# Tuning a minibinder against a nucleotidyltransferase domain

A tryptophan sits on a strand of the target, a bacterial polymerase beta nucleotidyltransferase domain-containing protein. With a nearby phenylalanine, it forms an aromatic patch flanked by charged side chains, against which a 65-residue minibinder lays its second and third helices.

Target sequence: MPEPSSSSASVRFLDRERVLASIQLAAAQAAQCSGVRAIYLFGSFAHGIPTPRSDADILVVIADDADREQARMCCLRAFESVPVPVDLFVWTESEVAGSLSSGRGLPATVLRQAIQLR

Starting binder: MSKEEIFEELIKLTFDLMKKEKIKDEAIQKNIYRILKALIIKNGSDSLIQKLDDEYIEVKYELNQ

Folding the sequences together gives this model.
């Protein structure tokens, strides 16, 4: 039996769109978590070409007076429905501003190609 | 050494070694990051999470780009 010539490529495009839709729905839920000010997608799902092994890279920006662990746990629950592994990075507004000002650190590295989800 | 200084040094040594040995397997990079993150969170050294995030992202972008 000959193999279907394009089914692997078709499956990847469908999976990507489904994953991205689930990420957007999860971000809408995470935006309701106390203290959340912005949510960004970066990495291969934002700019590159994701592979079946790719994770979703999410930067959550929280208010400086927010409880980081509480915000992290609330956001993790929101992203549980996403069908790929999620790496969640939680930074305060001041920490993000400091990174951008210095040109160093995670926000300065990733935000140039990030997609703001919320 | 304080607990924070011990973890800060561990983060630096771990990711410096990862870069030196050119560990390009993303699952290995991520699992080491996740283990260190869990240990730092569990031990109350929340201020080190951003330093850990920085080192992990630097390795990921340097070795896998």
């Amino acid at each position: 039996m000959p193999e279907p010539s394009s089914s692997s490529a078709s499956v990847r495009f469908l999976d990507r769109e489904r994953v991205l839709a689930s990420i957007q729905l999860a971000a809408a839920q995470a935006a309701q978590c106390s203290g959340v000010r912005a949510i960004y997608l970066f990495g291969s799902f934002a700019h590159g070409i994701p592979t079946p092994r790719s994770d979703a890279d999410i930067l959550v920006v929280i208010a400086d007076d927010a409880d980081r662990e509480q915000a992290r746990m609330c956001c993790l629950r929101a992203f549980e429905s996403v069908p790929v592994p999620v790496d969640l990075f939680v930074w305060t507004e001041s920490e993000v501003a400091g990174s951008l000002s210095s040109g160093r650190g995670l926000p300065a590295t990733v935000l140039r190609q990030a997609i703001q989800l919320r | 050494m304080s607990k924070e200084e011990i973890f800060e040094e561990l983060i630096k040594l771990t990711f410096d070694l990862m870069k030196k040995e050119k560990i390009k397997d993303e699952a290995i990079q991520k699992n080491i990051y996740r283990i260190l993150k869990a240990l730092i969170i569990k031990n109350g050294s929340d201020s080190l999470i951003q330093k850990l995030d920085d080192e992990y992202i630097e390795v990921k972008y340097e070795l896998n780009q």

All structures and binding effects here are computed rather than measured. Each trial modifies the current lead, the best design so far. Target residues are always labelled as such, and all others belong to the binder.

## Arginine in place of Asn31, tryptophan in place of Asp54

Asn31, on helix 2, has no steady target partner. Asp54, on helix 3, rests against target Trp91 and Gly105 and hydrogen-bonds to the backbone of target Leu106. When both substitutions are applied, binding should weaken.

Arg31 stays unengaged, while Trp54 meets target Trp91, Pro107 and Ser99. The binder shifts, losing hydrogen bonds to the backbone of target Leu88, Val90 and Leu106. The bulky ring may be responsible, though this trial cannot separate the substitutions.

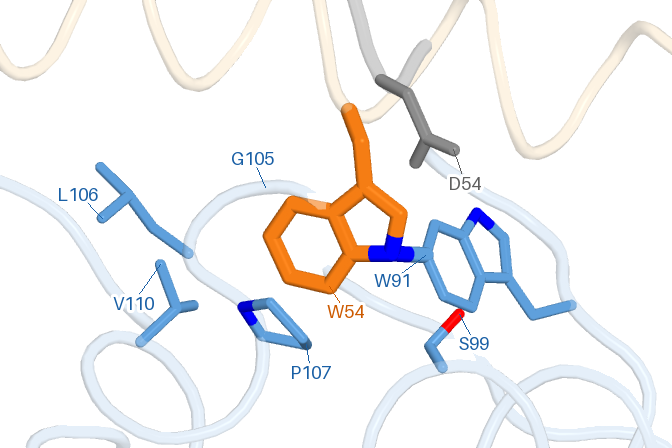
Tryptophan in place of Asp54 near target Trp91, Ser99 and Pro107, with the old side chain gray, the new one orange and target residues blue. Dashes in these pictures mark polar contacts in a single prediction; the text counts only contacts that most of the models share.

## Arginine in place of Tyr61

Tyr61, late in helix 3, lies against target Thr109 and Val110. Modeling suggests that, with arginine here, the binder loses affinity.

Arg61 keeps only target Thr109, and Ile57 parts from target Phe89. In this design, a flexible charged chain may cover the surface less well than a ring.

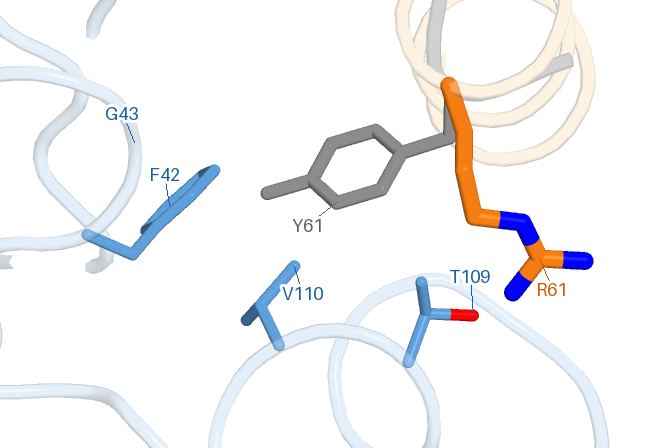
Arginine in place of Tyr61, beside target Thr109 and Val110.

## Arginines in place of Lys30 and Ile57

Lys30, on helix 2, forms a salt bridge with target Asp55. Ile57, on helix 3, nestles among target Phe42, Phe89, Leu106 and Thr109. If both substitutions are made, the binder is predicted to bind about equally well.

Arg30 keeps the bridge and adds target Pro85. Arg57 leaves the aromatic rings, lying along target Leu106, Thr109 and Val110. Gains may offset losses, and the current lead stands.

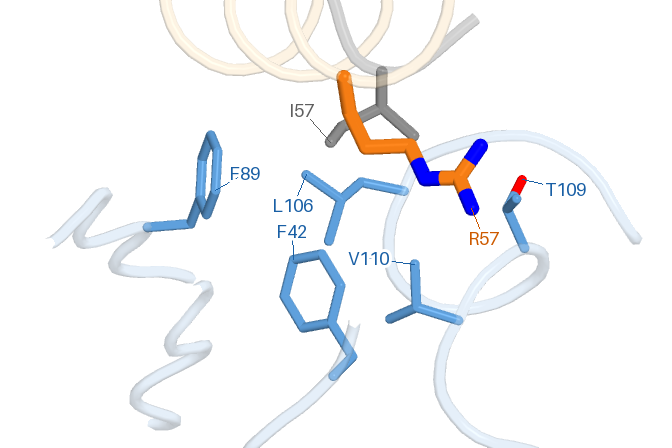
Arginine in place of Ile57, among target Phe42, Phe89 and Leu106.

## Glutamate in place of Asp46, phenylalanine in place of Ile57

Asp46, early in helix 3, pairs with target Arg68, while Ile57 occupies the hydrophobic patch around target Phe89. Checked in silico, this looks like a severe downgrade.

The variant cannot be placed reliably on the target. Both side chains grow, so crowding is plausible, but neither can be singled out.

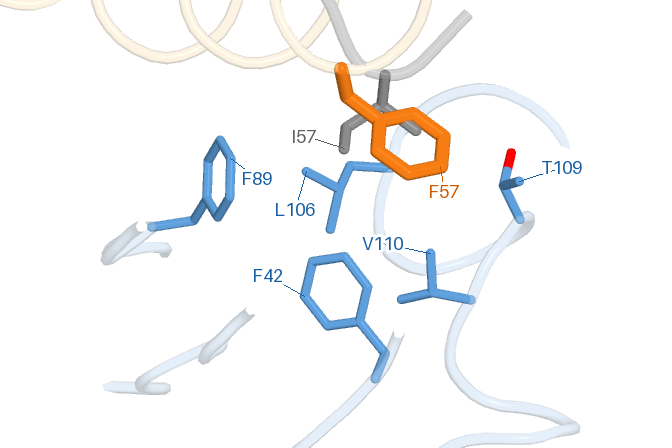
Phenylalanine in place of Ile57, with target Phe42, Phe89 and Leu106.

## Glutamine in place of Arg34, arginine in place of Ile57

Arg34, on helix 2, makes a salt bridge with target Asp87, and Ile57 touches target Phe42 and Phe89. The predicted effect on binding: a large impairment.

Gln34 finds no steady partner, and Arg57 holds only target Leu106. Since Arg57 is tolerated alongside Arg30, the lost salt bridge is a reasonable suspect, although Arg30 may be masking a cost in that pairing.

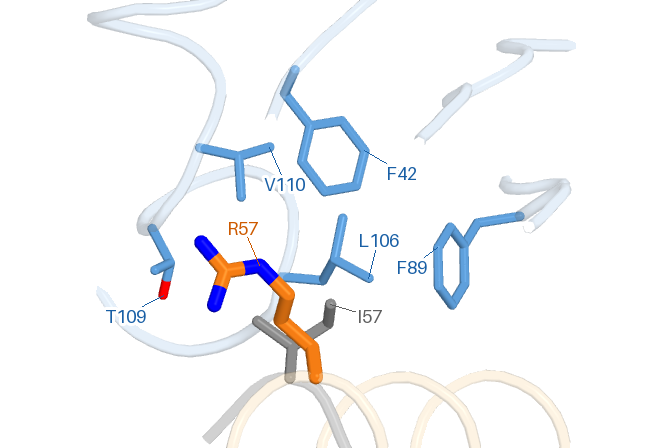
Arginine in place of Ile57, near target Phe89, Leu106 and Thr109.

## Phenylalanine in place of Tyr56

Tyr56, on helix 3, leans on target Phe89. The binder bearing phenylalanine is predicted to engage the target less tightly than the current lead does.

The ring contact survives, but Gln50 loses its hydrogen bond to the backbone of target Val90, and Ile57 leaves target Phe89. The missing hydroxyl may help seat the helix near target Asp87.

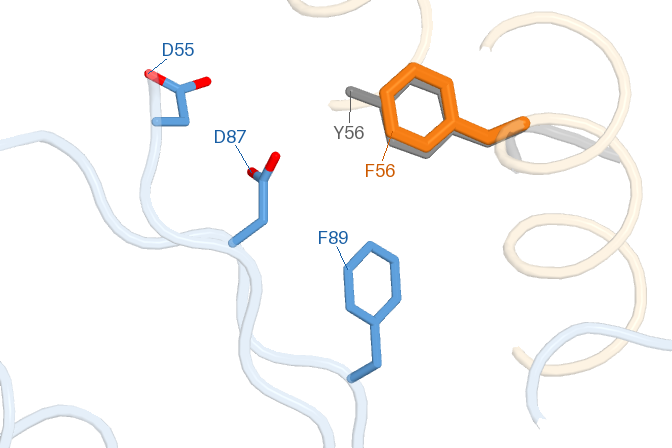
Phenylalanine in place of Tyr56, beside target Asp87 and Phe89.

## Leucine in place of Lys37

Lys37, on helix 2, donates a hydrogen bond to the backbone of target Leu88. When leucine is introduced, binding should strengthen.

Leu37 settles against target Arg72, while Tyr56 and Lys60 gain polar bonds to target Asp87. Gln50 switches its hydrogen bond from target Val90 to target Glu95. Removing a positive charge beside an arginine probably relieves repulsion, which can be worth more than a hydrogen bond. This variant becomes the current lead.

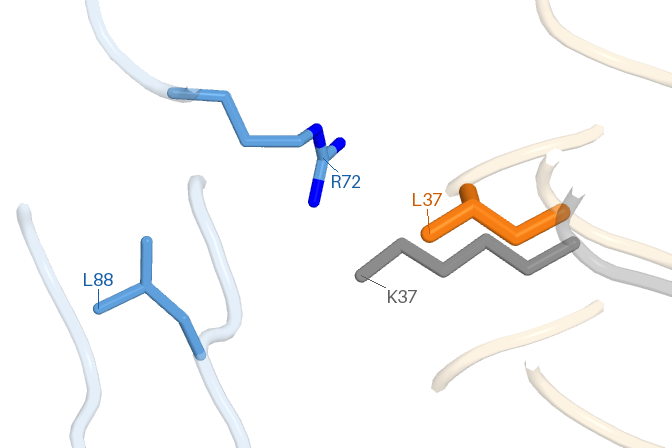
Leucine in place of Lys37, with target Arg72 and Leu88.

## Arginine in place of Gln50, tryptophan in place of Asp53

In mid-helix 3, Gln50 touches target Trp91 and Glu95. Asp53 lies against target Phe89 and hydrogen-bonds to target Trp91. Modeling suggests that the binder loses much of its affinity with these substitutions.

No dependable bound arrangement emerges. The center of the interface may lack room for larger side chains, and tryptophan cannot accept a hydrogen bond as aspartate does.

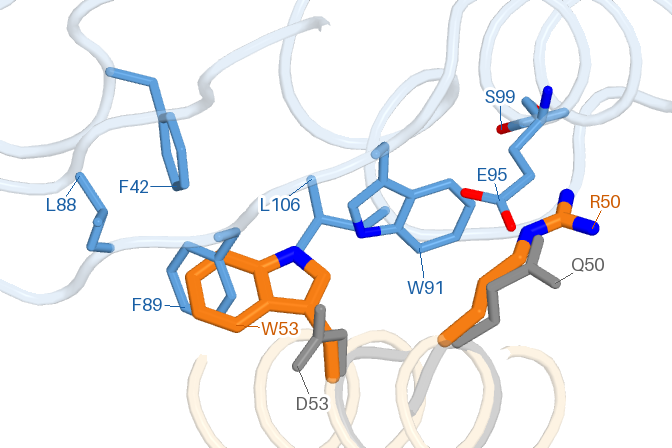
Arginine in place of Gln50 and tryptophan in place of Asp53, laid onto the earlier design's pose near target Phe89, Trp91 and Glu95.

## Serine in place of Asp46

Asp46 lies against target Arg68 in a salt bridge. If serine replaces it, the binder is expected to bind worse.

Ser46 only grazes target Arg68 and Glu95, and Gln50 loses its hydrogen bond to the latter. A short, neutral side chain apparently cannot make up for the charge pair.

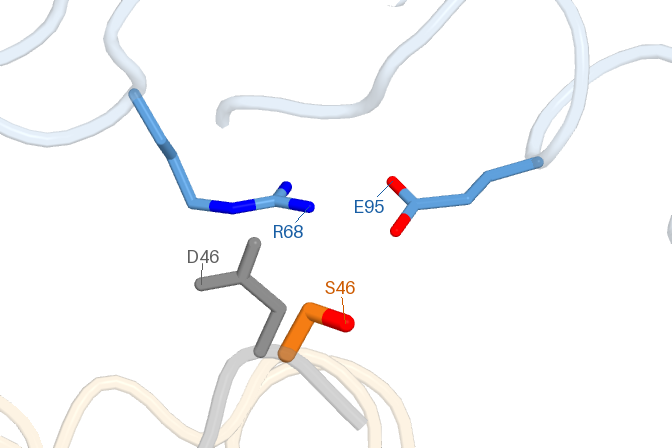
Serine in place of Asp46, near target Arg68 and Glu95.

## Tryptophan in place of Ile49, phenylalanine in place of Tyr61

Ile49, on helix 3, just brushes target Arg68, Glu69 and Arg72, while Tyr61 rests on target Thr109. Checked in silico, the pair looks like a downgrade.

Trp49 lies against target Arg68 and Arg72, and Phe61 reaches target Phe42, Thr109 and Val110. However, Ile41 loses its packing against target Glu69, as does Asp46 against target Arg68. The new contacts may cost more than they return.

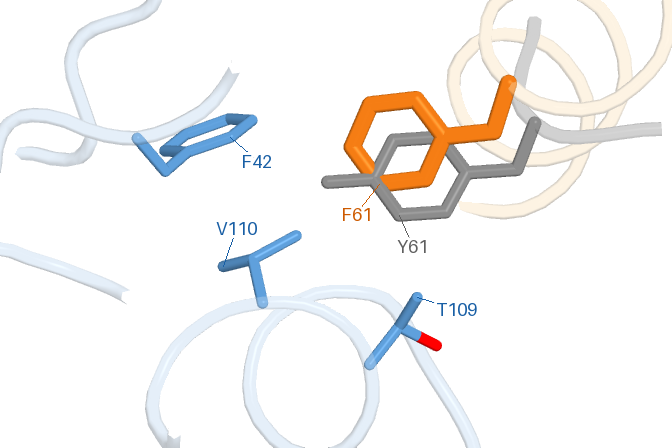
Phenylalanine in place of Tyr61, with target Phe42, Thr109 and Val110.

## Lysine in place of Glu26, arginine in place of Tyr61

Glu26, on helix 2, skims target Arg53, and Tyr61 contacts target Thr109. The predicted effect on binding: a large improvement.

Lys26 hydrogen-bonds to the backbone of target Arg53, and Arg61 keeps target Thr109, though Tyr33 leaves target Phe89. Reversing the charge at position 26 may suit the acidic surface around target Asp55. Arg61 alone is unfavorable in the starting design, which hints at Lys26, but the background differs and Lys26 is untested alone. Both join Leu37 in the current lead.

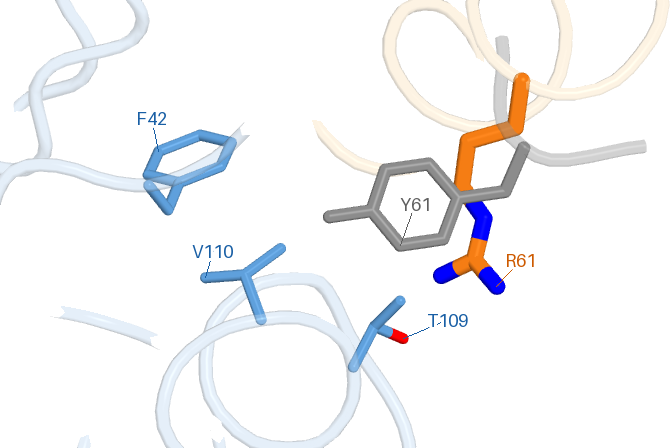
Arginine in place of Tyr61, near target Phe42, Thr109 and Val110.

## Glutamate in place of Asp54

Asp54 still touches target Trp91 and Gly105 and bonds to the backbone of target Leu106. When it is lengthened to glutamate, binding should weaken.

Glu54 retains only target Gly105, and Arg61 slips off target Thr109. The extra carbon probably carries the charged group out of hydrogen-bonding position.

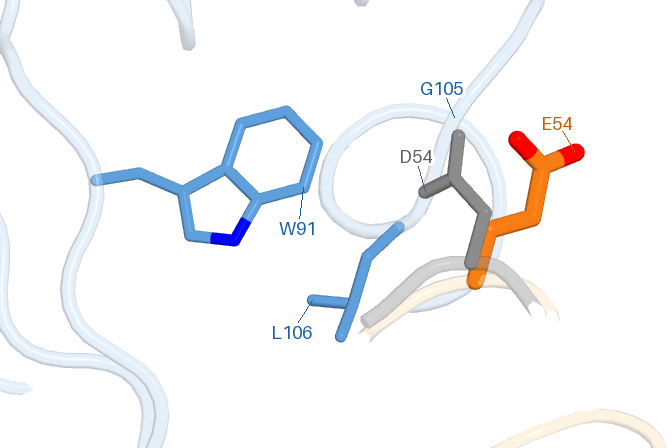
Glutamate in place of Asp54, beside target Trp91, Gly105 and Leu106.

## Tryptophan in place of Ile49

Ile49 now rests against target Arg68. Modeling suggests that, with this substitution alone, the binder loses affinity.

Trp49 again spans target Arg68 and Arg72, and Ile41 again loses target Glu69. The repetition suggests that the large ring gains its contacts at a neighbor's expense.

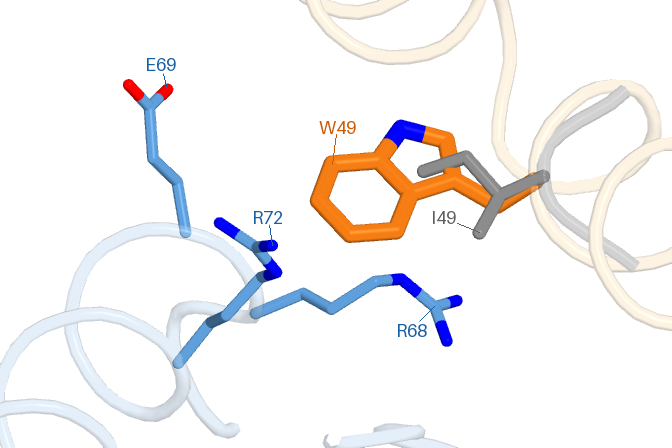
Tryptophan in place of Ile49, with target Arg68, Glu69 and Arg72.

## Valine in place of Asp53, phenylalanine in place of Asp54

These aspartates hydrogen-bond to target Trp91 and the backbone of target Leu106, respectively. If both are replaced, the binder is predicted to bind far worse.

Its placement becomes too uncertain to read contacts from. Neither new side chain can supply those hydrogen bonds, so this aromatic region may need polar partners.

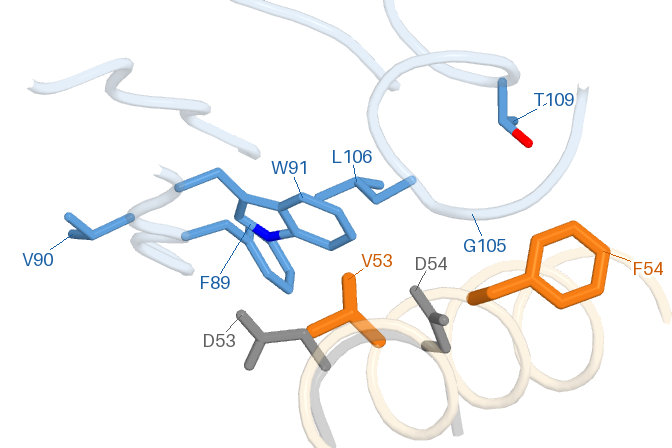
Valine in place of Asp53 and phenylalanine in place of Asp54, near target Phe89, Trp91 and Leu106.

## Isoleucine in place of Leu37

Leu37 sits against target Arg72. Checked in silico, its isomer looks like a downgrade.

Ile37 keeps that contact and Tyr33 regains target Phe89, but Arg61 loses target Thr109. The contacts offer no clear explanation, though branching nearer the backbone may alter the fit.

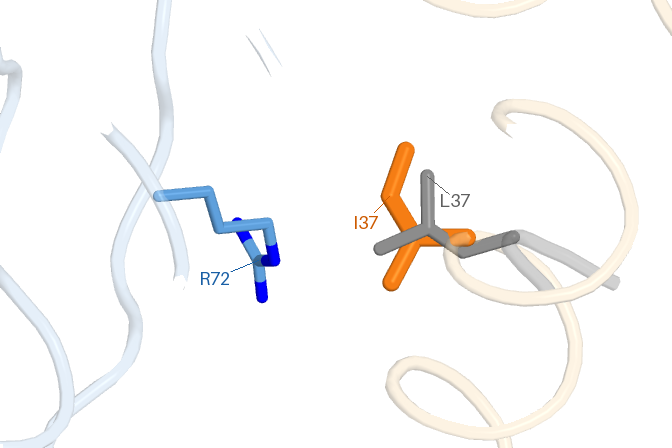
Isoleucine in place of Leu37, beside target Arg72.

## Lysine in place of Ile41

Ile41, on helix 2, touches target Glu69. The predicted effect on binding: a probable wash.

Lys41 preserves the contact and adds a salt bridge to the same residue. The cost of taking water away from both charges may cancel their attraction. The current lead keeps Ile41.

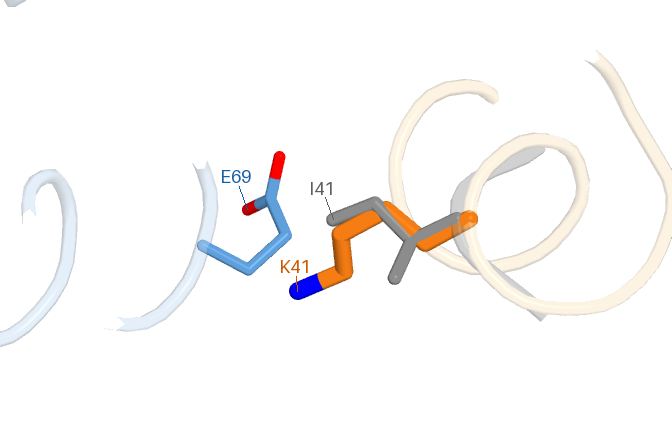
Lysine in place of Ile41, beside target Glu69.

## Tryptophan in place of Asp54, tyrosine in place of Lys60

Asp54 bonds to the backbone of target Leu106, while Lys60, on helix 3, forms salt bridges with target Asp55, Asp57 and Asp87. The binder bearing both substitutions is expected to engage the target far less tightly than the current lead does.

No trustworthy complex results. Removing a positive charge from the acidic cluster is probably costly, but bulk at position 54 may also contribute.

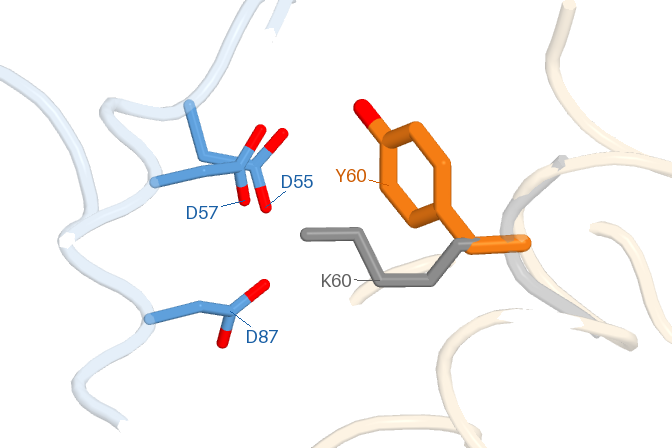
Tyrosine in place of Lys60, laid onto the earlier design's pose near target Asp55, Asp57 and Asp87.

## Histidine in place of Asp54

Asp54 engages target Trp91, Gly105 and Leu106. The binder bearing histidine is predicted to hold the target about as tightly as the current lead does.

His54 keeps only target Gly105, while target Thr109 trades Arg61 for Ile57. Glutamate loses the same contacts and fares worse, so the backbone hydrogen bond cannot be the whole story. Perhaps a mostly neutral ring tolerates going unpaired better than a carboxylate does. Asp54 stays.

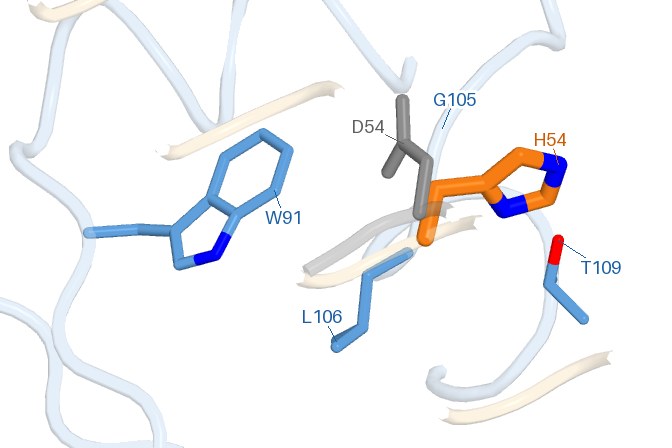
Histidine in place of Asp54, with target Trp91, Gly105, Leu106 and Thr109.

## Lysine in place of Glu26, leucine in place of Lys37, arginine in place of Tyr61

The best design overall carries these three substitutions. It is predicted to bind far better than the starting binder, and its interface is modeled with confidence.

Final binder: MSKEEIFEELIKLTFDLMKKEKIKDKAIQKNIYRILLALIIKNGSDSLIQKLDDEYIEVKRELNQ

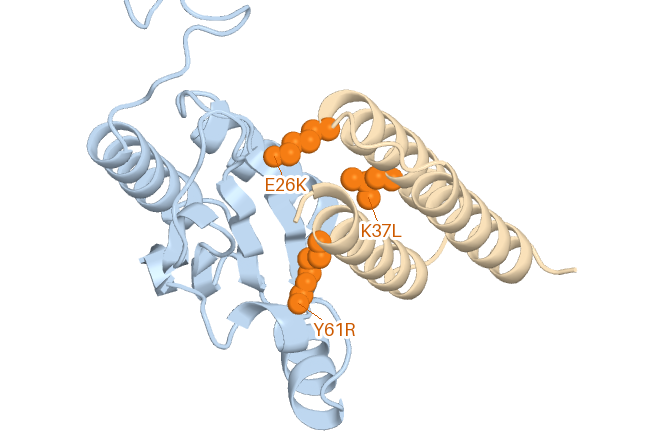
The whole final complex, with the target pale blue, the binder pale orange and the side chains that differ from the start as orange spheres.

## What this target wants from a binder

At the center, the predictions favor modestly sized polar side chains around target Trp91: Gln50, Asp53 and Asp54, with histidine tolerated at position 54. Beside them, Ile57 supplies hydrophobic packing against target Phe42, Phe89 and Leu106, and Tyr56 offers a ring to target Phe89 and a hydroxyl to target Asp87.

On the flanks, they favor matched charges. Lys30 and Lys60 face the target's aspartate cluster, Lys26 reaches the nearby backbone, and Asp46 pairs with target Arg68. Next to target Arg72, position 37 does better with leucine than with lysine or isoleucine. Arg61 is favored only as tested, together with Lys26 and Leu37.

The predictions disfavor tryptophan at position 49, glutamate at 54, and removal of the Asp46 charge or the Tyr56 hydroxyl. Every paired substitution that puts phenylalanine or tryptophan at position 53, 54 or 57 also fares poorly. Added bulk or an extra salt bridge does not by itself improve predicted binding, so judge each substitution by what its neighbors lose as well as by what it gains.